Exposed hydrophobic side chains sit among acidic residues and open stretches of loop backbone at this site on a DUF596 domain-containing protein from Pasteurellaceae. The chemical problem is to cover the greasy surface while finding partners for the polar groups that lose their water.

The target sequence is: MLEKMSEAQYKRIVEENRGLVLDGLFANFQECYGDIRDKPEIKEMFLELMADLMKTGELKLATKGKFLEGSIEEQIDLFRQAWPDHYDDKELEYDIDHLWWITYAPAGAVWIWEDGYEDWT

The starting minibinder, 75 residues long, is: MKKYYKFKNRGVFIQISDENVIVYIRQKNKKYVYYFPKEESKKVIEDLFNAKNGPLEPIEEVPEDLLEVGKKVLN

The predicted pose of the binder on its target:
Amino acid sequence: MLEKMSEAQYKRIVEENRGLVLDGLFANFQECYGDIRDKPEIKEMFLELMADLMKTGELKLATKGKFLEGSIEEQIDLFRQAWPDHYDDKELEYDIDHLWWITYAPAGAVWIWEDGYEDWT
Amino acid sequence: MKKYYKFKNRGVFIQISDENVIVYIRQKNKKYVYYFPKEESKKVIEDLFNAKNGPLEPIEEVPEDLLEVGKKVLN
């Protein structure tokens, strides 16, 4: 759980972005916590949010129609390993704010709703 | 001639022509436009069609509200 995330920030960042691609969640996270280019710790903070959402069962990760295998930590580590080492919005491989999440990221979000509905992004 | 594609179940639209590739993203009330000139288009097209979160499906046209944003950003 993020140590500095208030209940209001959680509602704003998570509840308003349920059902969206991870880049939208990341964009709103940065609006609340700061730009990753100024605050490199944003990477690990965001990965912690993803892990927390997976632990509560609200989020699963999938690629090409298949849920990722492995523990939550193993799946997050895939993102840690794939995360760009620098940022450049002119190349999709380094466009962490937008197109990286759609193209080079290891997986995308599947949101699990209260009734068990799977909202594939 | 222009060709249009969309990521299935996503607000991401692609316009491919002989001169460029344009990517339009609609997310909540925000709209983003990315322009890639001819010399960059081949790699961008490969990246888009090989995307782990695909597939792309052909469509007839990009939504007009996104095209209008593209006109303002790209001239």

Nothing here is measured: the structures and the effects on binding are all computed predictions. Each trial edits the incumbent, the best binder so far, and is judged against it.

Trial 1 makes Y32L in the binder's fourth strand, where the tyrosine has no steady contact with the target. The prediction is essentially unchanged, and the incumbent stays. Leucine finds no lasting partner either.

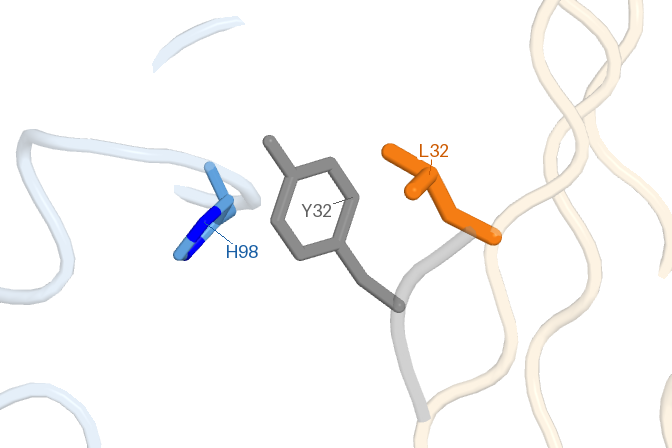
Y32L near target H98, with the old side chain gray, the new one orange and the target blue. Throughout, dashed lines are the polar contacts of just the one model drawn; the discussion ignores those that don't recur across predictions.

Trial 2 is F36E/K52M. Binder F36, in the fourth strand, lies against target L92 and L99, while loop residue K52 hydrogen-bonds through its backbone to target T63 and T103. The result is a predicted loss. The binder can no longer be placed reliably. A carboxylate facing leucines is a plausible cause, but the two edits cannot be separated.

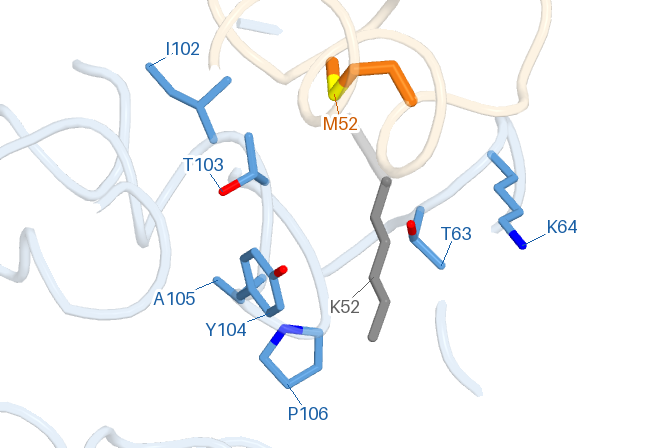
K52M beside target T63, K64 and I102 through P106.

Trial 3 changes neighbors in a binder loop, K28Q/N29D. The lysine rests on target L20, and the asparagine has no regular partner. A large predicted gain follows, and both edits are carried forward. Q28 hydrogen-bonds to target N17, while D29 stays free. Binder R10 also leaves target T121 to lie against V21 and I102 and form a salt bridge with D23. That rearrangement may supply much of the benefit, though neither edit can claim it alone.

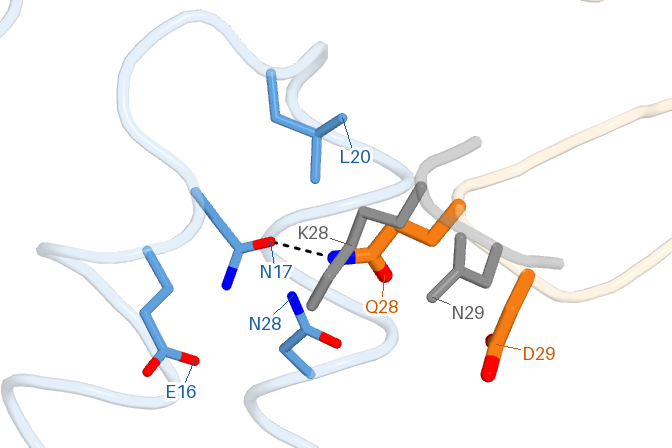
K28Q/N29D with target E16, N17, L20 and N28.

In trial 4, A51S adds a hydroxyl to a loop alanine nestled against target I102 and T103. This brings a large predicted loss, with no dependable placement of the binder. Presumably the spot suits a small nonpolar group and cannot repay the cost of taking a hydroxyl out of water.

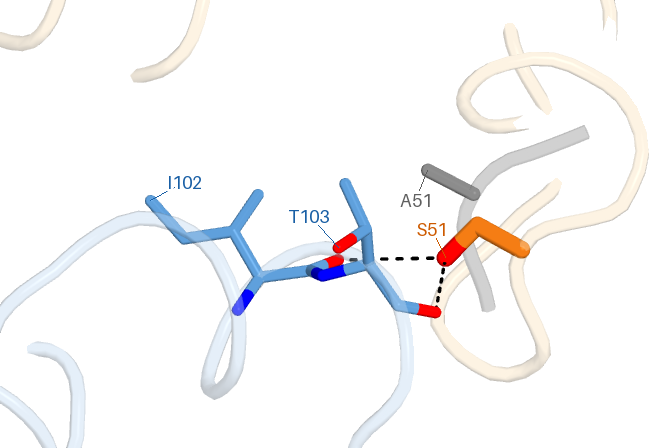
A51S beside target I102 and T103.

Trial 5, P55V, replaces a loop proline that makes no sustained target contact. It gives a predicted gain and joins the incumbent. Valine makes no such contact either, so the contacts leave the result unexplained.

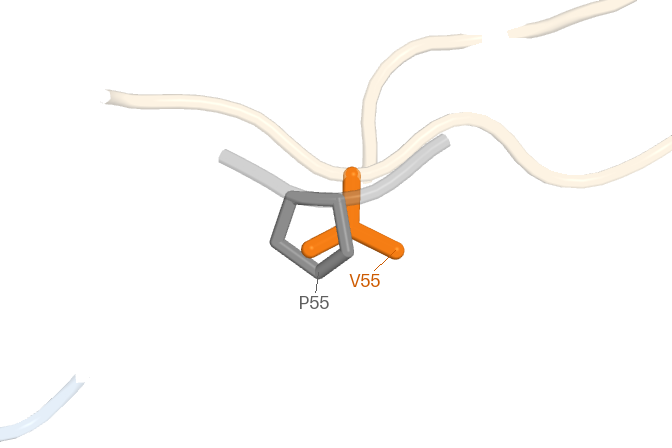
P55V, with no target residue close enough to draw.

Trial 6 combines D47P/N53M. Binder D47, in the first helix, hydrogen-bonds to target Y104. Loop residue N53 bonds to target T63 and the backbone of W101, I102 and A105. The predicted loss is large. Proline touches target L92, T103 and Y104, and methionine touches G108, but those hydrogen bonds disappear, as do binder K52's backbone bonds to target I102 and T103. Helix strain from proline and the missing amide could both contribute.

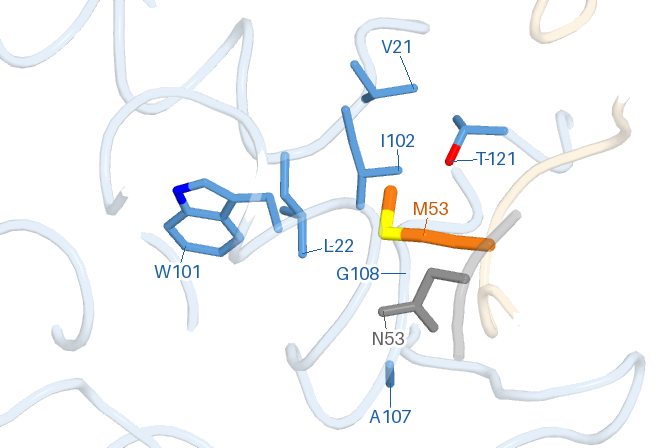
N53M among target V21, W101, I102, A107 and G108.

Trial 7 is N9E/Q28K. Binder N9, in a loop, has no steady partner, and Q28 now hydrogen-bonds to target N28. Together the edits produce a large predicted loss. The binder shifts, with K28 against target G19 and E9 grazing W120 and T121, and binder R10 loses its salt bridge. This fits a preference for glutamine at 28, though N9E may share the blame.

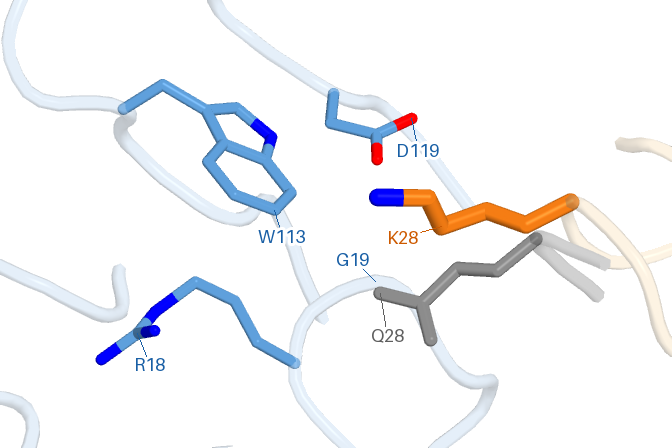
Q28K with target R18, G19, W113 and D119, the old binder laid onto the new pose.

Trial 8 makes F7S in the first strand, whose phenyl ring leans on target I102. The outcome is a large predicted loss. Serine holds no contact, and binder L48 and A51 come away from target L92 and I102, respectively. The ring probably both shields I102 and helps seat the binder.

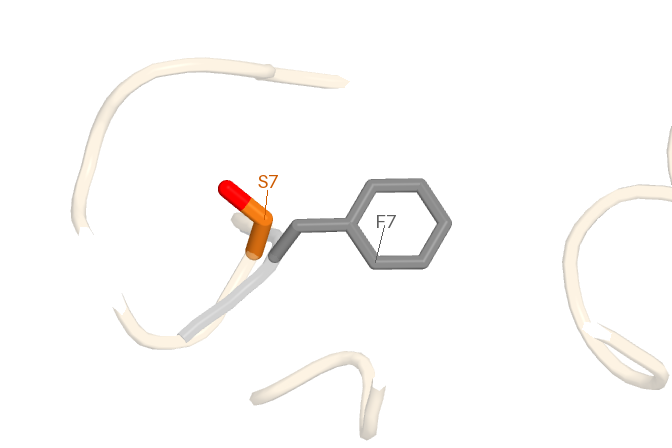
F7S with the old binder laid onto the new pose and no target residue near enough to draw.

Trial 9, N53T, replaces the asparagine bonded to target T63 and the backbone around I102. This edit alone causes a large predicted loss. Threonine fits against target I102, A105, A107 and G108, but hydrogen-bonds only to the I102 backbone. Polarity is apparently not enough: a short, branched alcohol lacks the reach of an amide, with its separate donor and acceptor.

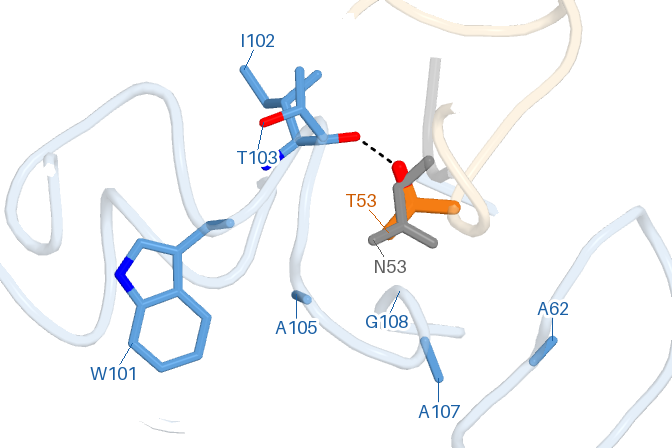
N53T amid target W101, I102, A105, A107 and G108.

Trial 10 pairs Y32S/N53L. In this incumbent Y32 lies against target H98, while N53 holds its network around target I102. There is a large predicted loss. Serine lets go of H98, and leucine touches I102 while its backbone bonds to target K64. The binder moves, pulling F7 off target I102. Losing the amide is a likely cause, although the tyrosine may matter too.

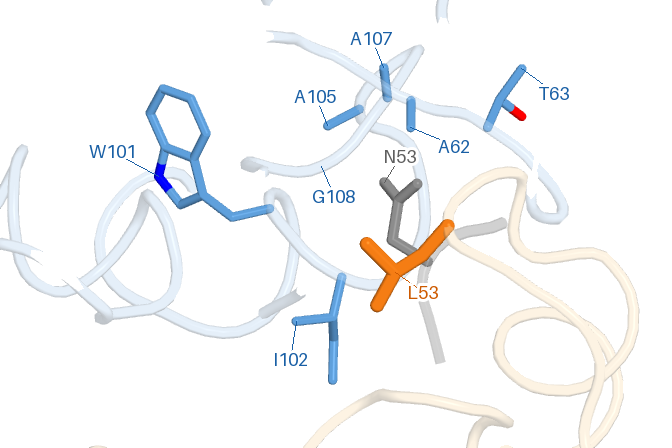
N53L with target A62, T63, W101, I102 and A107.

Trial 11 reverses a charge in the first helix with E40K, where the glutamate only brushes target K90. The edit earns a predicted gain and is kept. Lysine forms a salt bridge with target E91 and a hydrogen bond to the K90 backbone. A positive charge probably suits this loop, since target E93, D95 and D97 make it more acidic still.

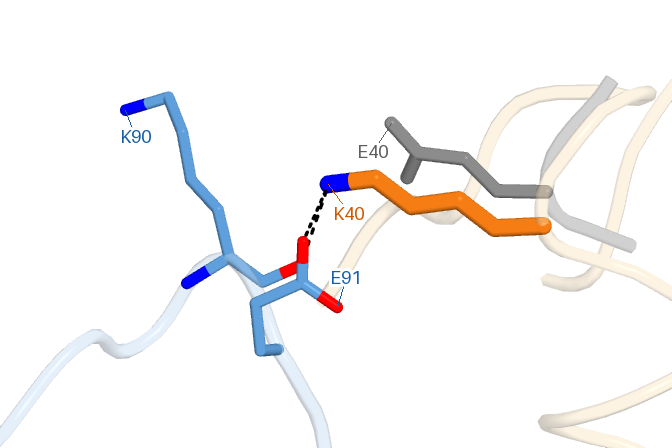
E40K beside target K90 and E91.

Trial 12 tries F7L at the ring covering target I102. The prediction holds about level, so phenylalanine stays. Leucine keeps the contact that serine could not, suggesting that the position needs hydrophobic bulk more than aromaticity.

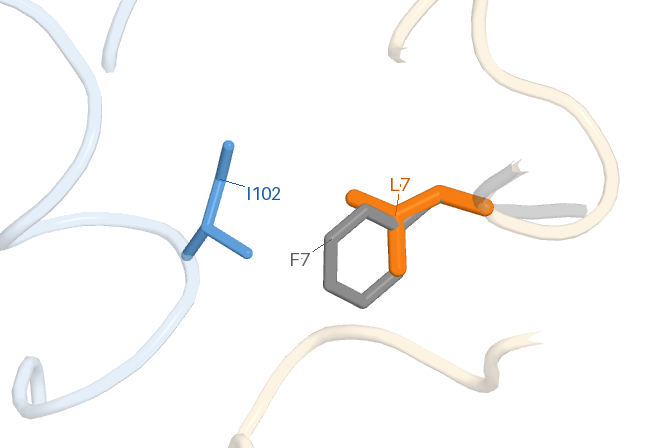
F7L next to target I102.

Trial 13 is K52Y. The lysine lies along target T103, and its backbone bonds to T63 and T103. A predicted loss results. Tyrosine preserves those bonds but leans on target Y104, while binder A51 loses target I102 and binder N53 loses T63. The ring may unsettle its neighbors in the loop.

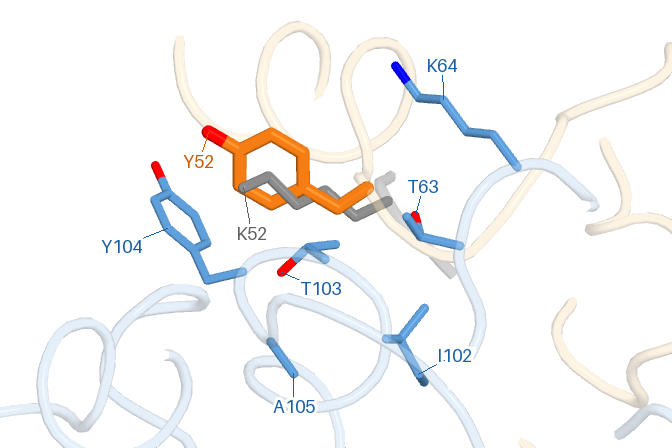
K52Y with target T63, K64 and I102 through A105.

Trial 14 makes R10T/A51G. Binder R10 spans target V21 and I102 and pairs with D23, while A51 sits against target I102 and T103 and bonds through its backbone to K64. The pair incurs a large predicted loss. Threonine retains only V21, and glycine scarcely reaches the alanine's partners. Both edits uncover I102, which may explain the result along with the missing salt bridge.

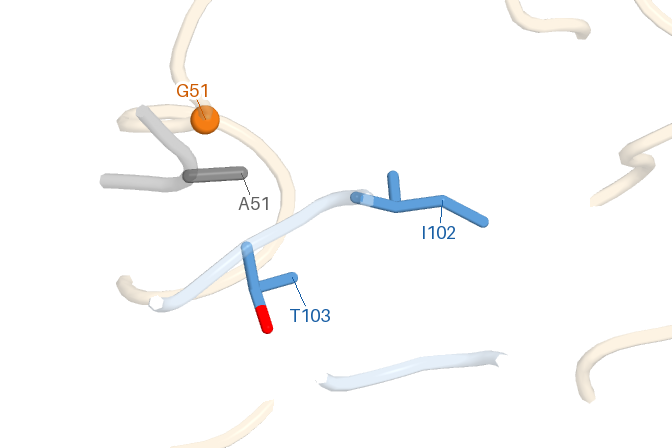
A51G beside target I102 and T103.

Trial 15 introduces two leucines, Q28L/A51L. The glutamine touches target L20 and bonds to N28, and the alanine abuts target I102 and T103. The computation returns a large predicted loss. L28 only skims its neighbors, while L51 lies on target T103 and Y104. Binder K52 and N53 lose bonds to the backbone of target T103 and W101, so bulk at 51 may displace the loop, though Q28L could also contribute.

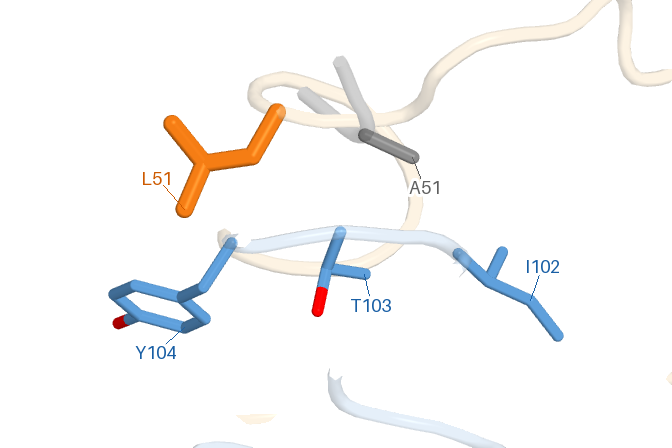
A51L with target I102, T103 and Y104.

Trial 16 is N53F/N75D. The bonds from N53 now extend to the backbone of target A107 and G108, whereas the binder's terminal N75 has no stable contact. The predicted loss is a large one. D75 remains free, and phenylalanine meets target V21, I102 and G108 without hydrogen bonds. The binder shifts and its F7 leaves I102, plausibly because the new ring cannot fit where the amide did.

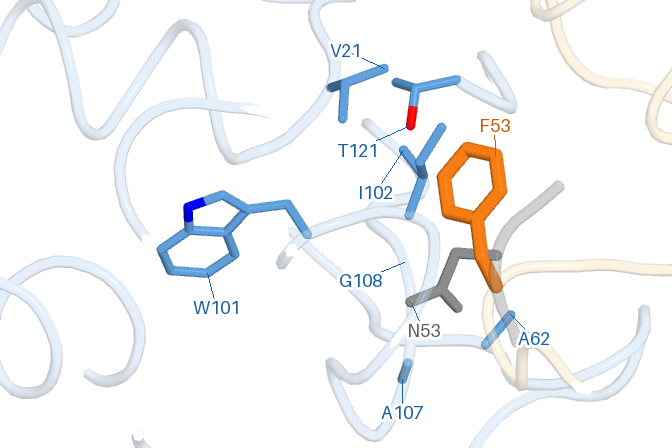
N53F among target V21, W101, I102, A107 and G108.

Trial 17 combines K43W/N53L. Binder K43, in the first helix, pairs with target E93 and hydrogen-bonds to Y104, and N53 grips the target backbone around I102. This comes out as a large predicted loss. Tryptophan finds no steady partner. Leucine contacts target I102, A107 and G108, but of the hydrogen bonds only the main-chain link to I102 survives. Similar size seems a poor substitute for the amide, although the lost salt bridge confounds the comparison.

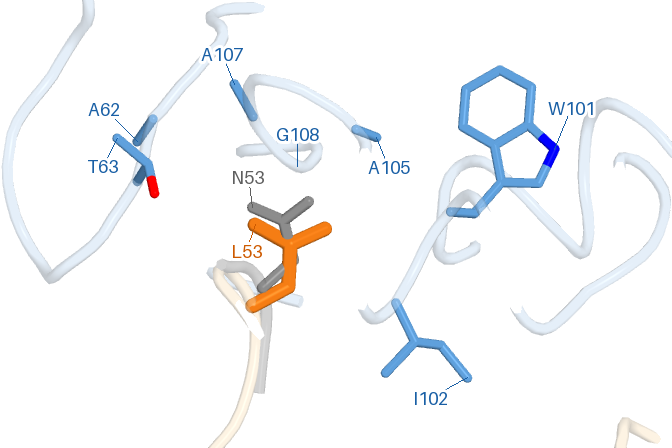
N53L amid target T63, W101, I102, A107 and G108.

Trial 18 makes R10M/K30R. Binder R10 covers target V21 and I102 and pairs with D23, while K30, in the fourth strand, pairs with target E31. The edits yield a predicted loss. R30 preserves its salt bridge, but methionine keeps only I102, and binder Q28 loses its bond to target N28. The missing charge at 10 is the likelier cause, though it is not tested alone.

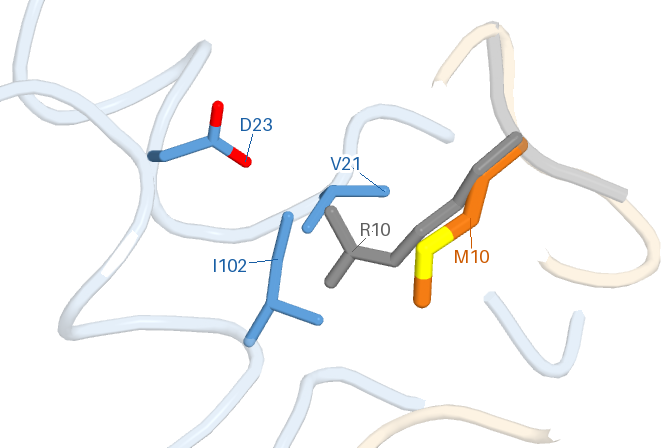
R10M with target V21, D23 and I102.

The best design overall carries K28Q/N29D/E40K/P55V, a large predicted gain over the start, and its interface is modelled with confidence.

Its sequence is: MKKYYKFKNRGVFIQISDENVIVYIRQQDKKYVYYFPKEKSKKVIEDLFNAKNGVLEPIEEVPEDLLEVGKKVLN

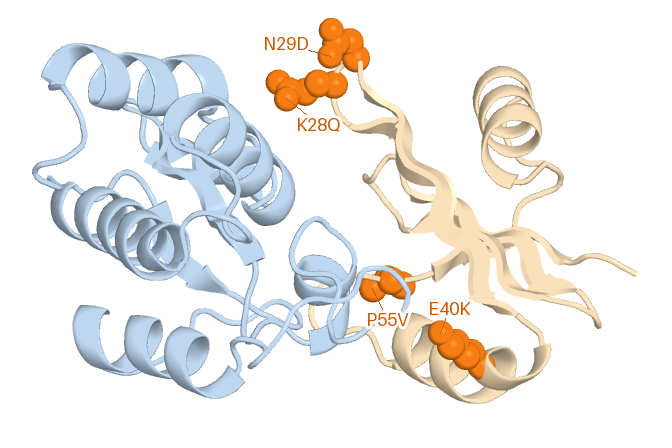
The final complex, with the target pale blue, the binder pale orange and side chains that differ from the start as orange spheres.

The predictions favor a binder that surrounds target I102 with nonpolar surface and satisfies the backbone beside it. That means phenylalanine or leucine at binder position 7, alanine at 51 and asparagine at 53, with lysine preferred to tyrosine at 52. Binder Y34, F36 and L48 extend the cover across target L92 and L99.

Around this core, the favored design meets the target's acids with positive charges: binder R10, K30, K40 and K43 pair with target D23, E31, E91 and E93, respectively, though only K40 is tested alone. Binder Q28 and D29 are supported as a pair, and V55 helps for no evident reason. The predictions argue against a small polar residue at 7, added polarity or a change of size at 51, and, most consistently, giving up the amide at 53.